User: I have a nanobody against avidin from Parashewanella, a relative of the well-known biotin-binding proteins. Residues are numbered sequentially along each chain.
Target sequence: MKRLFHIAIFALSFTSLNTFCQSNFGARRLIGTWKNERGSTLTITQTENDDFIGTFITAVADTKSCIGYPIPFKGSSNGNALAISMSLKDCGSPTTIAMVGNVSKDNKTLDTIYLVQNKGLDSWKARITGHDLYFNVN
Starting design: QVQLQESGGGLVQAGGSLRLSCVASGRLSSDYFMVWFRQAPGKERKFVAAIKGSVTNYAESVKGRFTISRDNAKNTVHLQMNSLKPEDTAVYYCHSFSVRTGEKYWGKGTQVTVSS

In silico complex, binder last:
Amino acid sequence: MKRLFHIAIFALSFTSLNTFCQSNFGARRLIGTWKNERGSTLTITQTENDDFIGTFITAVADTKSCIGYPIPFKGSSNGNALAISMSLKDCGSPTTIAMVGNVSKDNKTLDTIYLVQNKGLDSWKARITGHDLYFNVN
Amino acid sequence: QVQLQESGGGLVQAGGSLRLSCVASGRLSSDYFMVWFRQAPGKERKFVAAIKGSVTNYAESVKGRFTISRDNAKNTVHLQMNSLKPEDTAVYYCHSFSVRTGEKYWGKGTQVTVSS
Repeated sequence: MKRLFHIAIFALSFTSLNTFCQSNFGARRLIGTWKNERGSTLTITQTENDDFIGTFITAVADTKSCIGYPIPFKGSSNGNALAISMSLKDCGSPTTIAMVGNVSKDNKTLDTIYLVQNKGLDSWKARITGHDLYFNVN
Repeated sequence: QVQLQESGGGLVQAGGSLRLSCVASGRLSSDYFMVWFRQAPGKERKFVAAIKGSVTNYAESVKGRFTISRDNAKNTVHLQMNSLKPEDTAVYYCHSFSVRTGEKYWGKGTQVTVSS
């Protein structure tokens, strides 16, 4: 009796809260510009359901031809969690970047871990990882 | 399918000015970034300037000297280059892309040579 009561209540609560949370957090909350302390920006311009697109402008890069260039990216979200991928091919870099991140409840911060993978002959050691904190500038 | 054609390159003395143009063969919506890159002999291609709608961005090395602008009626983007230096010598490429559609286009380039 005790165990069946908890399961029923928990299941109903999950269904309602999940739907409500996704609708409030969705497309419009992510749209805007996010800037880190190094001056790099993520600008999310459009969303479709949980997917989004935008541009990344880096203030720092080993490949200087990419500094200032608006690199197109695609991303996906699940509530306050997100993932982003981009290729720097068009600005002349051998690099791809993947990020995962967490948007704060107040929508002021985006806390990320990123992976950088350079193209090359069969070397997984061309990977770099790091951490970046972005602030909403809107 | 869109083709990009650059023009306005040439030889100019240091301190002089040139205006580059890039004409698209098909209509590009305001959703497209229009971009200039340049490539000096033996060097990597480098970003110069970008425009989308009214928003512009410049490489640090050209800020205050170069101005990007767009004429939507003529389907043309311009690069006004003032106070030219020998280090601005390069082939200048027009580039365009849409983040929404993933479409990308490159021009064939125009030579700019700045003599000292």
How does the starting design sit?

Reply: Its CDR3 lies across the target's strands. Phe97 rests on target Tyr69 and Pro72, Val99 on Ile53, Gly54 and Pro72, and Arg100 on Gln46, while Lys104 forms a salt bridge with target Asp90. From CDR1, Phe33 touches Thr55 and Pro70, and Val35 touches Tyr69. Ala50 in CDR2 meets Pro70. The framework joins in too: Phe37 contacts Tyr69, Asp90 and Cys91, Lys46 contacts Ser65, and Phe47 covers Gly68 and Tyr69 while its backbone hydrogen-bonds with that of Ser65. Both the structures and the changes in binding discussed here are computed predictions, not measurements.

User: Take Val99Leu, in the middle of CDR3. What does the extra carbon do?

Reply: This edit is predicted to be helpful, so it joins the working design. Val99 sat on target Ile53, Gly54 and Pro72; Leu99 keeps Gly54 and Pro72 and trades Ile53 for Thr55. The binder's Phe47 also gains contact with Pro70. Probably the longer nonpolar side chain fills this shallow, mostly nonpolar patch more fully.

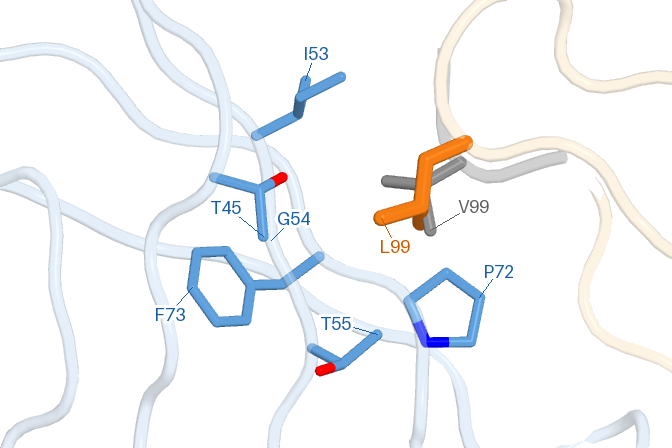
Val99Leu in close-up, with the old side chain gray, the new one orange and target residues including Gly54, Thr55 and Pro72 blue. Here and below, any dashes link polar atoms that lie close in one sampled model; the description keeps to bonds found in a majority of the models.

User: Next, Ser54Gly in CDR2 together with Arg100Leu in CDR3?

Reply: Predicted binding is stronger, and both edits are carried forward. Position 54 has no steady target contact before or after. At 100, arginine only grazed Gln46 and Ile53, whereas leucine rests firmly on Gln46. One loss accompanies this: the binder's Asn57 gives up a hydrogen bond to the backbone of Gly68. Leucine's firmer contact may account for the gain, but the pair was not separated.

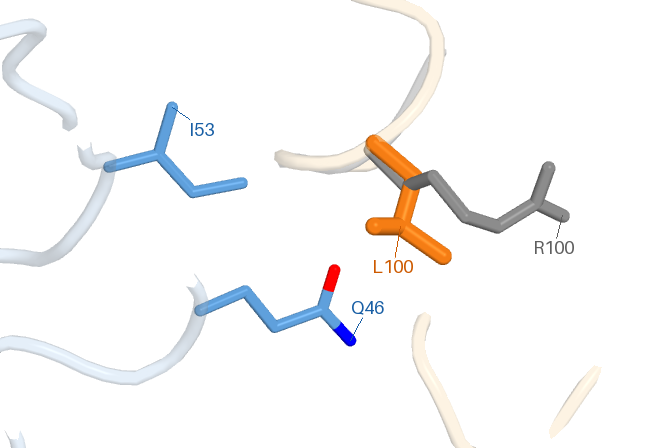
Arg100Leu in close-up, beside target residues Gln46 and Ile53.

User: Now Asn57Thr, late in CDR2, with Lys104Arg at the salt bridge to Asp90. Both look like mild swaps.

Reply: The pair is predicted to bind worse, so the working design keeps Asn57 and Lys104. Thr57 does hydrogen-bond to the backbone of target Gly68, which Asn57 was only brushing at this stage. Arg104 keeps the salt bridge but no longer lies snugly against Asp90, and the binder's Trp106 leaves Asp90 as well. The weakened packing around Asp90 possibly outweighs the new hydrogen bond, though neither edit can be blamed alone.

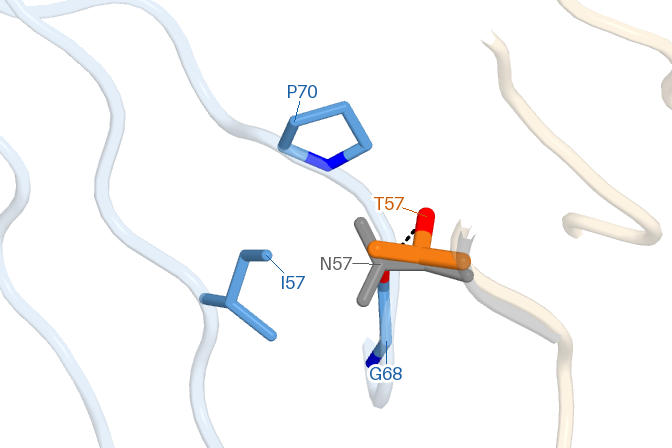
Asn57Thr in close-up, with target residues Ile57, Gly68 and Pro70.

User: What about two larger aromatics, Lys52Trp in CDR2 and Leu100Tyr in CDR3?

Reply: Predicted affinity is higher, and both edits enter the working design. Lys52 had no steady target contact; Trp52 lies on Ile57 and Pro70. Tyr100 holds on to Gln46 and adds Ile53. Asn57 also regains its hydrogen bond to the backbone of Gly68. Broad aromatic rings probably cover more of this surface than the side chains they replace, but how the gain divides between them is unknown.

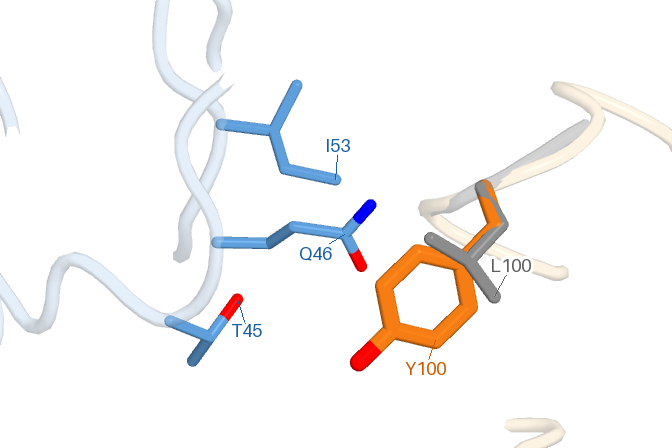
Leu100Tyr in close-up, with target residues Thr45, Gln46 and Ile53.

User: Then Ala59Val, at the end of CDR2, and Lys104Asn?

Reply: This design is predicted to bind much worse, and the working design stays as it was. Ala59 had no steady target contact, while Lys104 both packed against Asp90 and formed a salt bridge with it. The model finds no trustworthy placement for the new complex, so its contacts cannot be read. Asparagine carries no charge to pair with Asp90, a likely handicap, but Ala59Val may contribute.

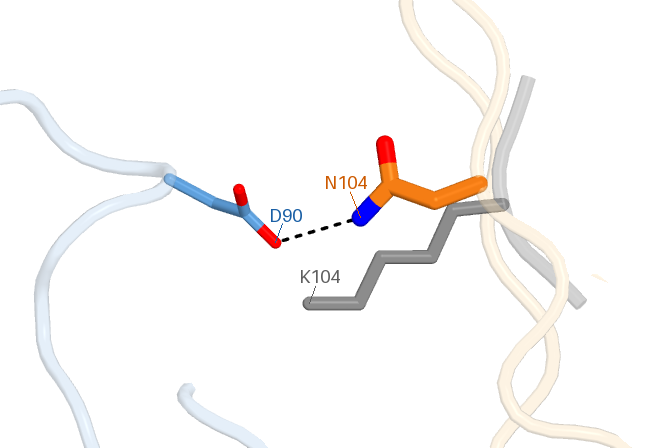
Lys104Asn in close-up, beside target residue Asp90.

User: Phe97Leu changes an aromatic in CDR3 to a smaller nonpolar residue. How does that go?

Reply: It is predicted to be very harmful and is dropped. Phe97 rests on target Tyr69 and Pro72, and with leucine there the predicted complex is no longer reliable. As this is a single edit, the loss belongs to position 97. Leucine is still nonpolar, so what seems to be missing is the breadth of the aromatic ring.

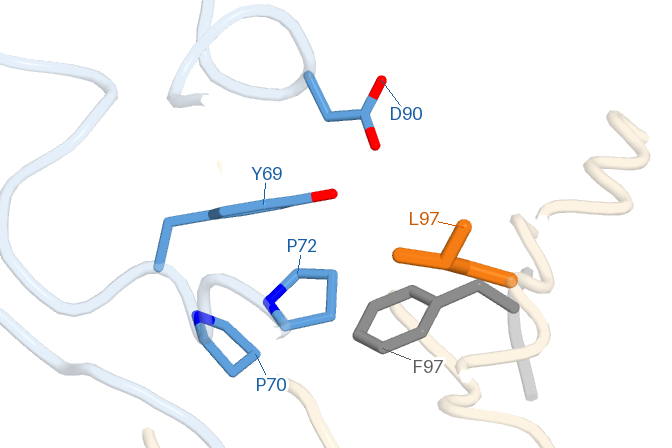
Phe97Leu in close-up, with target residues Tyr69, Pro70, Pro72 and Asp90.

User: And Ala50Gly, which removes only a methyl group from CDR2?

Reply: Predicted binding is far weaker, so Ala50 stays. That methyl touches target Pro70. Without it, the model cannot place the binder with confidence. Glycine offers no side chain to meet the proline and makes the backbone more flexible, either of which could matter.

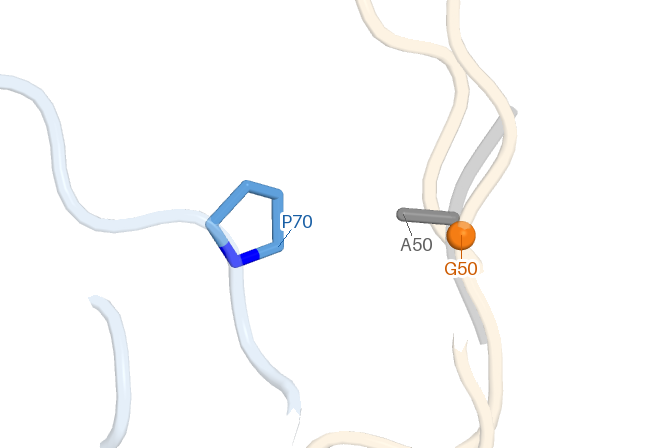
Ala50Gly in close-up, beside target residue Pro70.

User: Suppose position 50 grows instead: Ala50Leu, combined with Lys104His?

Reply: Predicted affinity is much lower, and neither edit is kept. Again there is no dependable pose to show what replaces Ala50's contact with Pro70 or Lys104's packing and salt bridge with Asp90. Leucine may be too bulky for the space alanine fills, and histidine is a less certain positive charge than lysine; the pair leaves their shares unresolved.

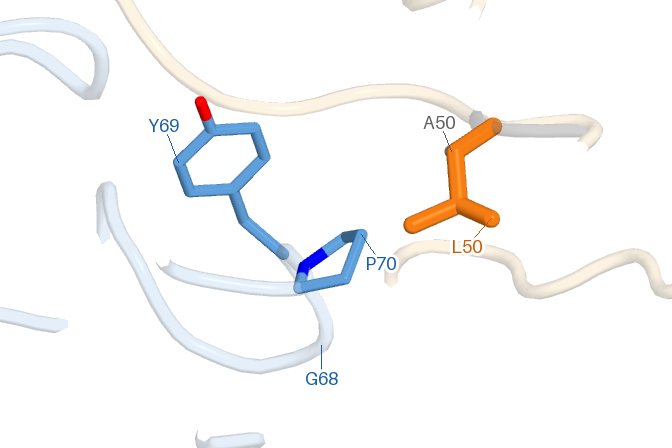
Ala50Leu in close-up, laid onto the earlier design's pose, with target residues Gly68, Tyr69 and Pro70.

User: Val35Ile adds one carbon in CDR1, against target Tyr69. Does it matter?

Reply: Yes, in the prediction: the edit is strongly harmful, and Val35 remains. Valine's contact with Tyr69 gives way to a complex the model cannot settle. Since nothing else changed, the likely reading is that there is little spare room here, even for a slightly larger nonpolar side chain.

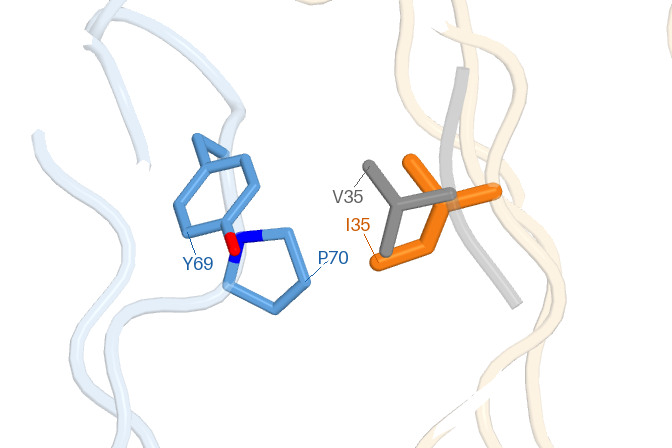
Val35Ile in close-up, with target residues Tyr69 and Pro70.

User: How about Asn57Tyr, where asparagine hydrogen-bonds to the backbone of Gly68?

Reply: This design is predicted to bind far worse than the working design, which keeps Asn57. The modelled interface loses its certainty, so the fate of the hydrogen bond is unknown. Tyrosine is polar at its tip but much larger than asparagine, and its bulk is the probable difficulty.

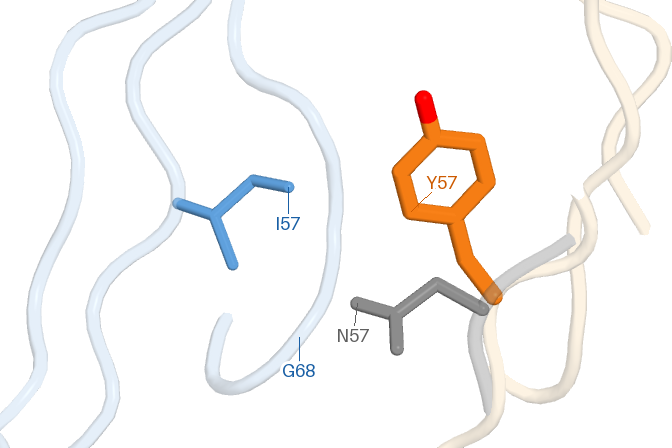
Asn57Tyr in close-up, laid onto the earlier design's pose, with target residues Ile57 and Gly68.

User: A smaller choice, then: Asn57Ser, with Tyr100Arg in CDR3?

Reply: Predicted binding is much weaker, and both edits are left out. Ser57 keeps the hydrogen bond to Gly68's backbone, so that bond alone does not secure the interface. Arg100 has only a loose hold on Gln46 and Ile53, where Tyr100 packed well. Elsewhere, the binder's Arg45 loses hydrogen bonds to the backbone of Lys89 and Asp90, and Trp106 loses Asp90. These scattered losses fit the result, but don't show which edit causes them.

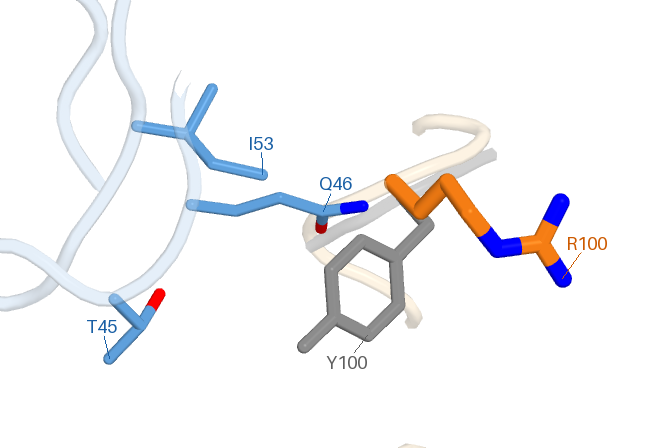
Tyr100Arg in close-up, with target residues Thr45, Gln46 and Ile53.

User: What if Val35Arg puts a charge against Tyr69, while Tyr100Val trims CDR3?

Reply: The combination is predicted to be severely harmful, so the working design is unchanged. No firm pose emerges to replace Val35's contact with Tyr69 or Tyr100's with Gln46 and Ile53. A long, charged arginine is a poor match for the snug nonpolar spot valine occupies, which may be the larger problem, though Tyr100Val is not tested alone.

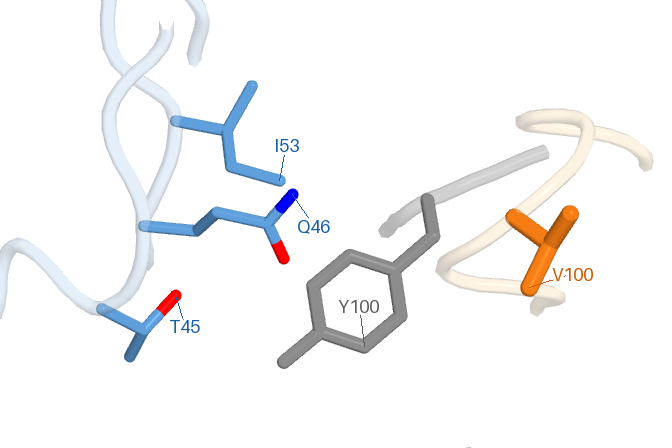
Tyr100Val in close-up, laid onto the earlier design's pose, with target residues Thr45, Gln46 and Ile53.

User: Would Asn57Tyr fare differently alongside Tyr100Met?

Reply: No, predicted affinity is again far lower, and neither edit is adopted. The model gives no clear interface. Asn57Tyr had the same large cost by itself, so its bulk could explain this result too; what methionine does at 100 stays hidden.

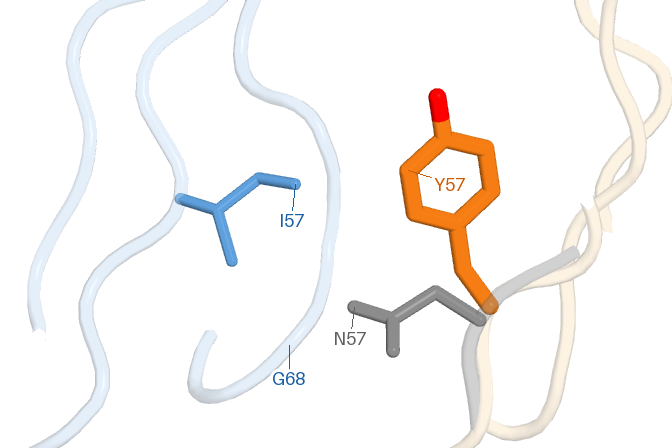
Asn57Tyr in close-up, here from the design with Tyr100Met, laid onto the earlier design's pose beside target residues Ile57 and Gly68.

User: Next, Ala59Ile in CDR2 and Leu99Tyr in CDR3?

Reply: Together they are predicted to bind much worse, and the working design retains Ala59 and Leu99. Leu99 lay on Gly54, Thr55 and Pro72, but the new arrangement is too uncertain to interpret. Tyrosine may be too large for leucine's place, although the change at 59 could share the blame.

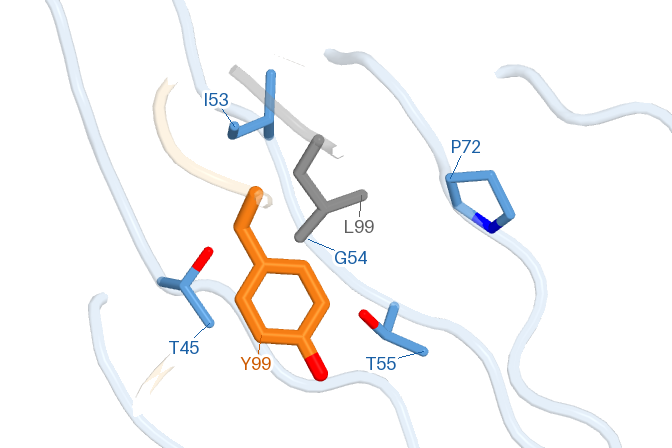
Leu99Tyr in close-up, with target residues Thr45, Ile53, Gly54, Thr55 and Pro72.

User: Back to position 97, with Phe97Val?

Reply: This too is predicted to be very harmful, and Phe97 stays. Its contacts with Tyr69 and Pro72 cannot be traced in the new model, which lacks a credible pose. Valine, like leucine, is nonpolar but smaller and has no ring, consistent with a need for aromatic breadth.

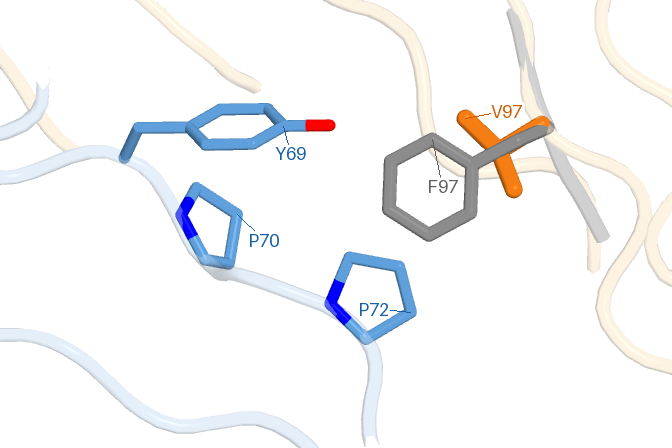
Phe97Val in close-up, laid onto the earlier design's pose, with target residues Tyr69, Pro70 and Pro72.

User: Ala50Thr is a small step up in size, with a hydroxyl. What happens?

Reply: Predicted binding is far weaker, so alanine is retained. Thr50 still touches Pro70, but its neighbours shift: the binder's Trp52 leaves target Ile57 and Pro70 for Thr45, and the binder's Arg45 loses its hydrogen bond to Lys89's backbone. Even this modest extra bulk probably disturbs the fit around it.

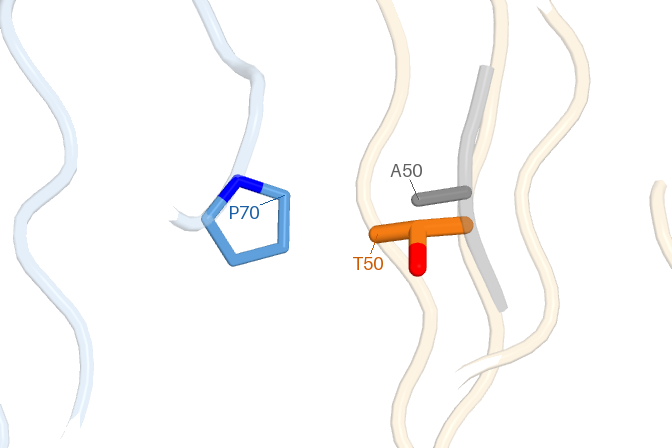
Ala50Thr in close-up, beside target residue Pro70.

User: And Tyr100Arg with Glu103Asp, both in CDR3?

Reply: The pair is predicted to be harmless, with binding about the same, so the working design stands. Arg100 merely skims Gln46 and Ile53, position 103 has no steady target contact either way, and Arg45 loses its hydrogen bond to Lys89's backbone. The contacts alone would suggest some cost, and they don't explain why none appears.

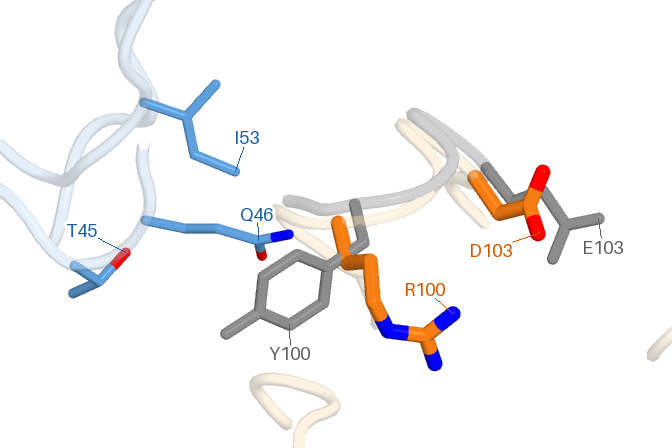
Tyr100Arg and Glu103Asp in close-up, with target residues Thr45, Gln46 and Ile53.

User: Which design is the best overall, and how does it compare with the start?

Reply: It is the working design with Lys52Trp, Ser54Gly, Val99Leu and, by way of leucine, Arg100Tyr. It is predicted to bind far better than the starting design, with a confidently modelled interface.
Final design: QVQLQESGGGLVQAGGSLRLSCVASGRLSSDYFMVWFRQAPGKERKFVAAIWGGVTNYAESVKGRFTISRDNAKNTVHLQMNSLKPEDTAVYYCHSFSLYTGEKYWGKGTQVTVSS

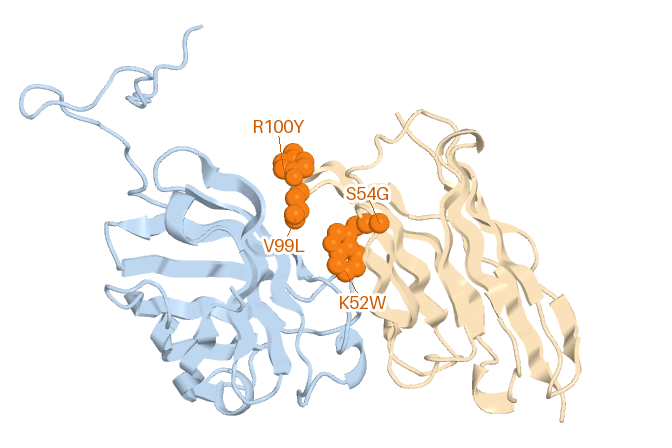
The whole final complex, with the target pale blue, the binder pale orange and the side chains that differ from the start as orange spheres.

User: So what does this target want from a binder?

Reply: The predictions favor a closely fitted, largely nonpolar surface over target Tyr69, Pro70 and Pro72. Position 97 needs phenylalanine's broad ring, as both smaller nonpolar replacements fail alone. Position 35 favors valine, with even isoleucine too much, and position 50 favors alanine: glycine and threonine each fail alone. At 99, leucine improves on valine; tyrosine fails, but only alongside another edit.

Tryptophan at 52 arrives in a helpful pair and covers Ile57 and Pro70. Position 100 is more forgiving: tyrosine makes the fuller contact, yet arginine with Glu103Asp is predicted to do about as well. Asparagine suits 57, where tyrosine is harmful alone; threonine and serine can make the same hydrogen bond, but appear only in losing pairs.

Near Asp90, lysine at 104 is the safest choice, offering both charge and packing. Every replacement there does worse, though always with a second edit. The things to avoid, then, are added bulk at 35, 50 and 57, a lost ring at 97, and, more tentatively, a weakened partner for Asp90.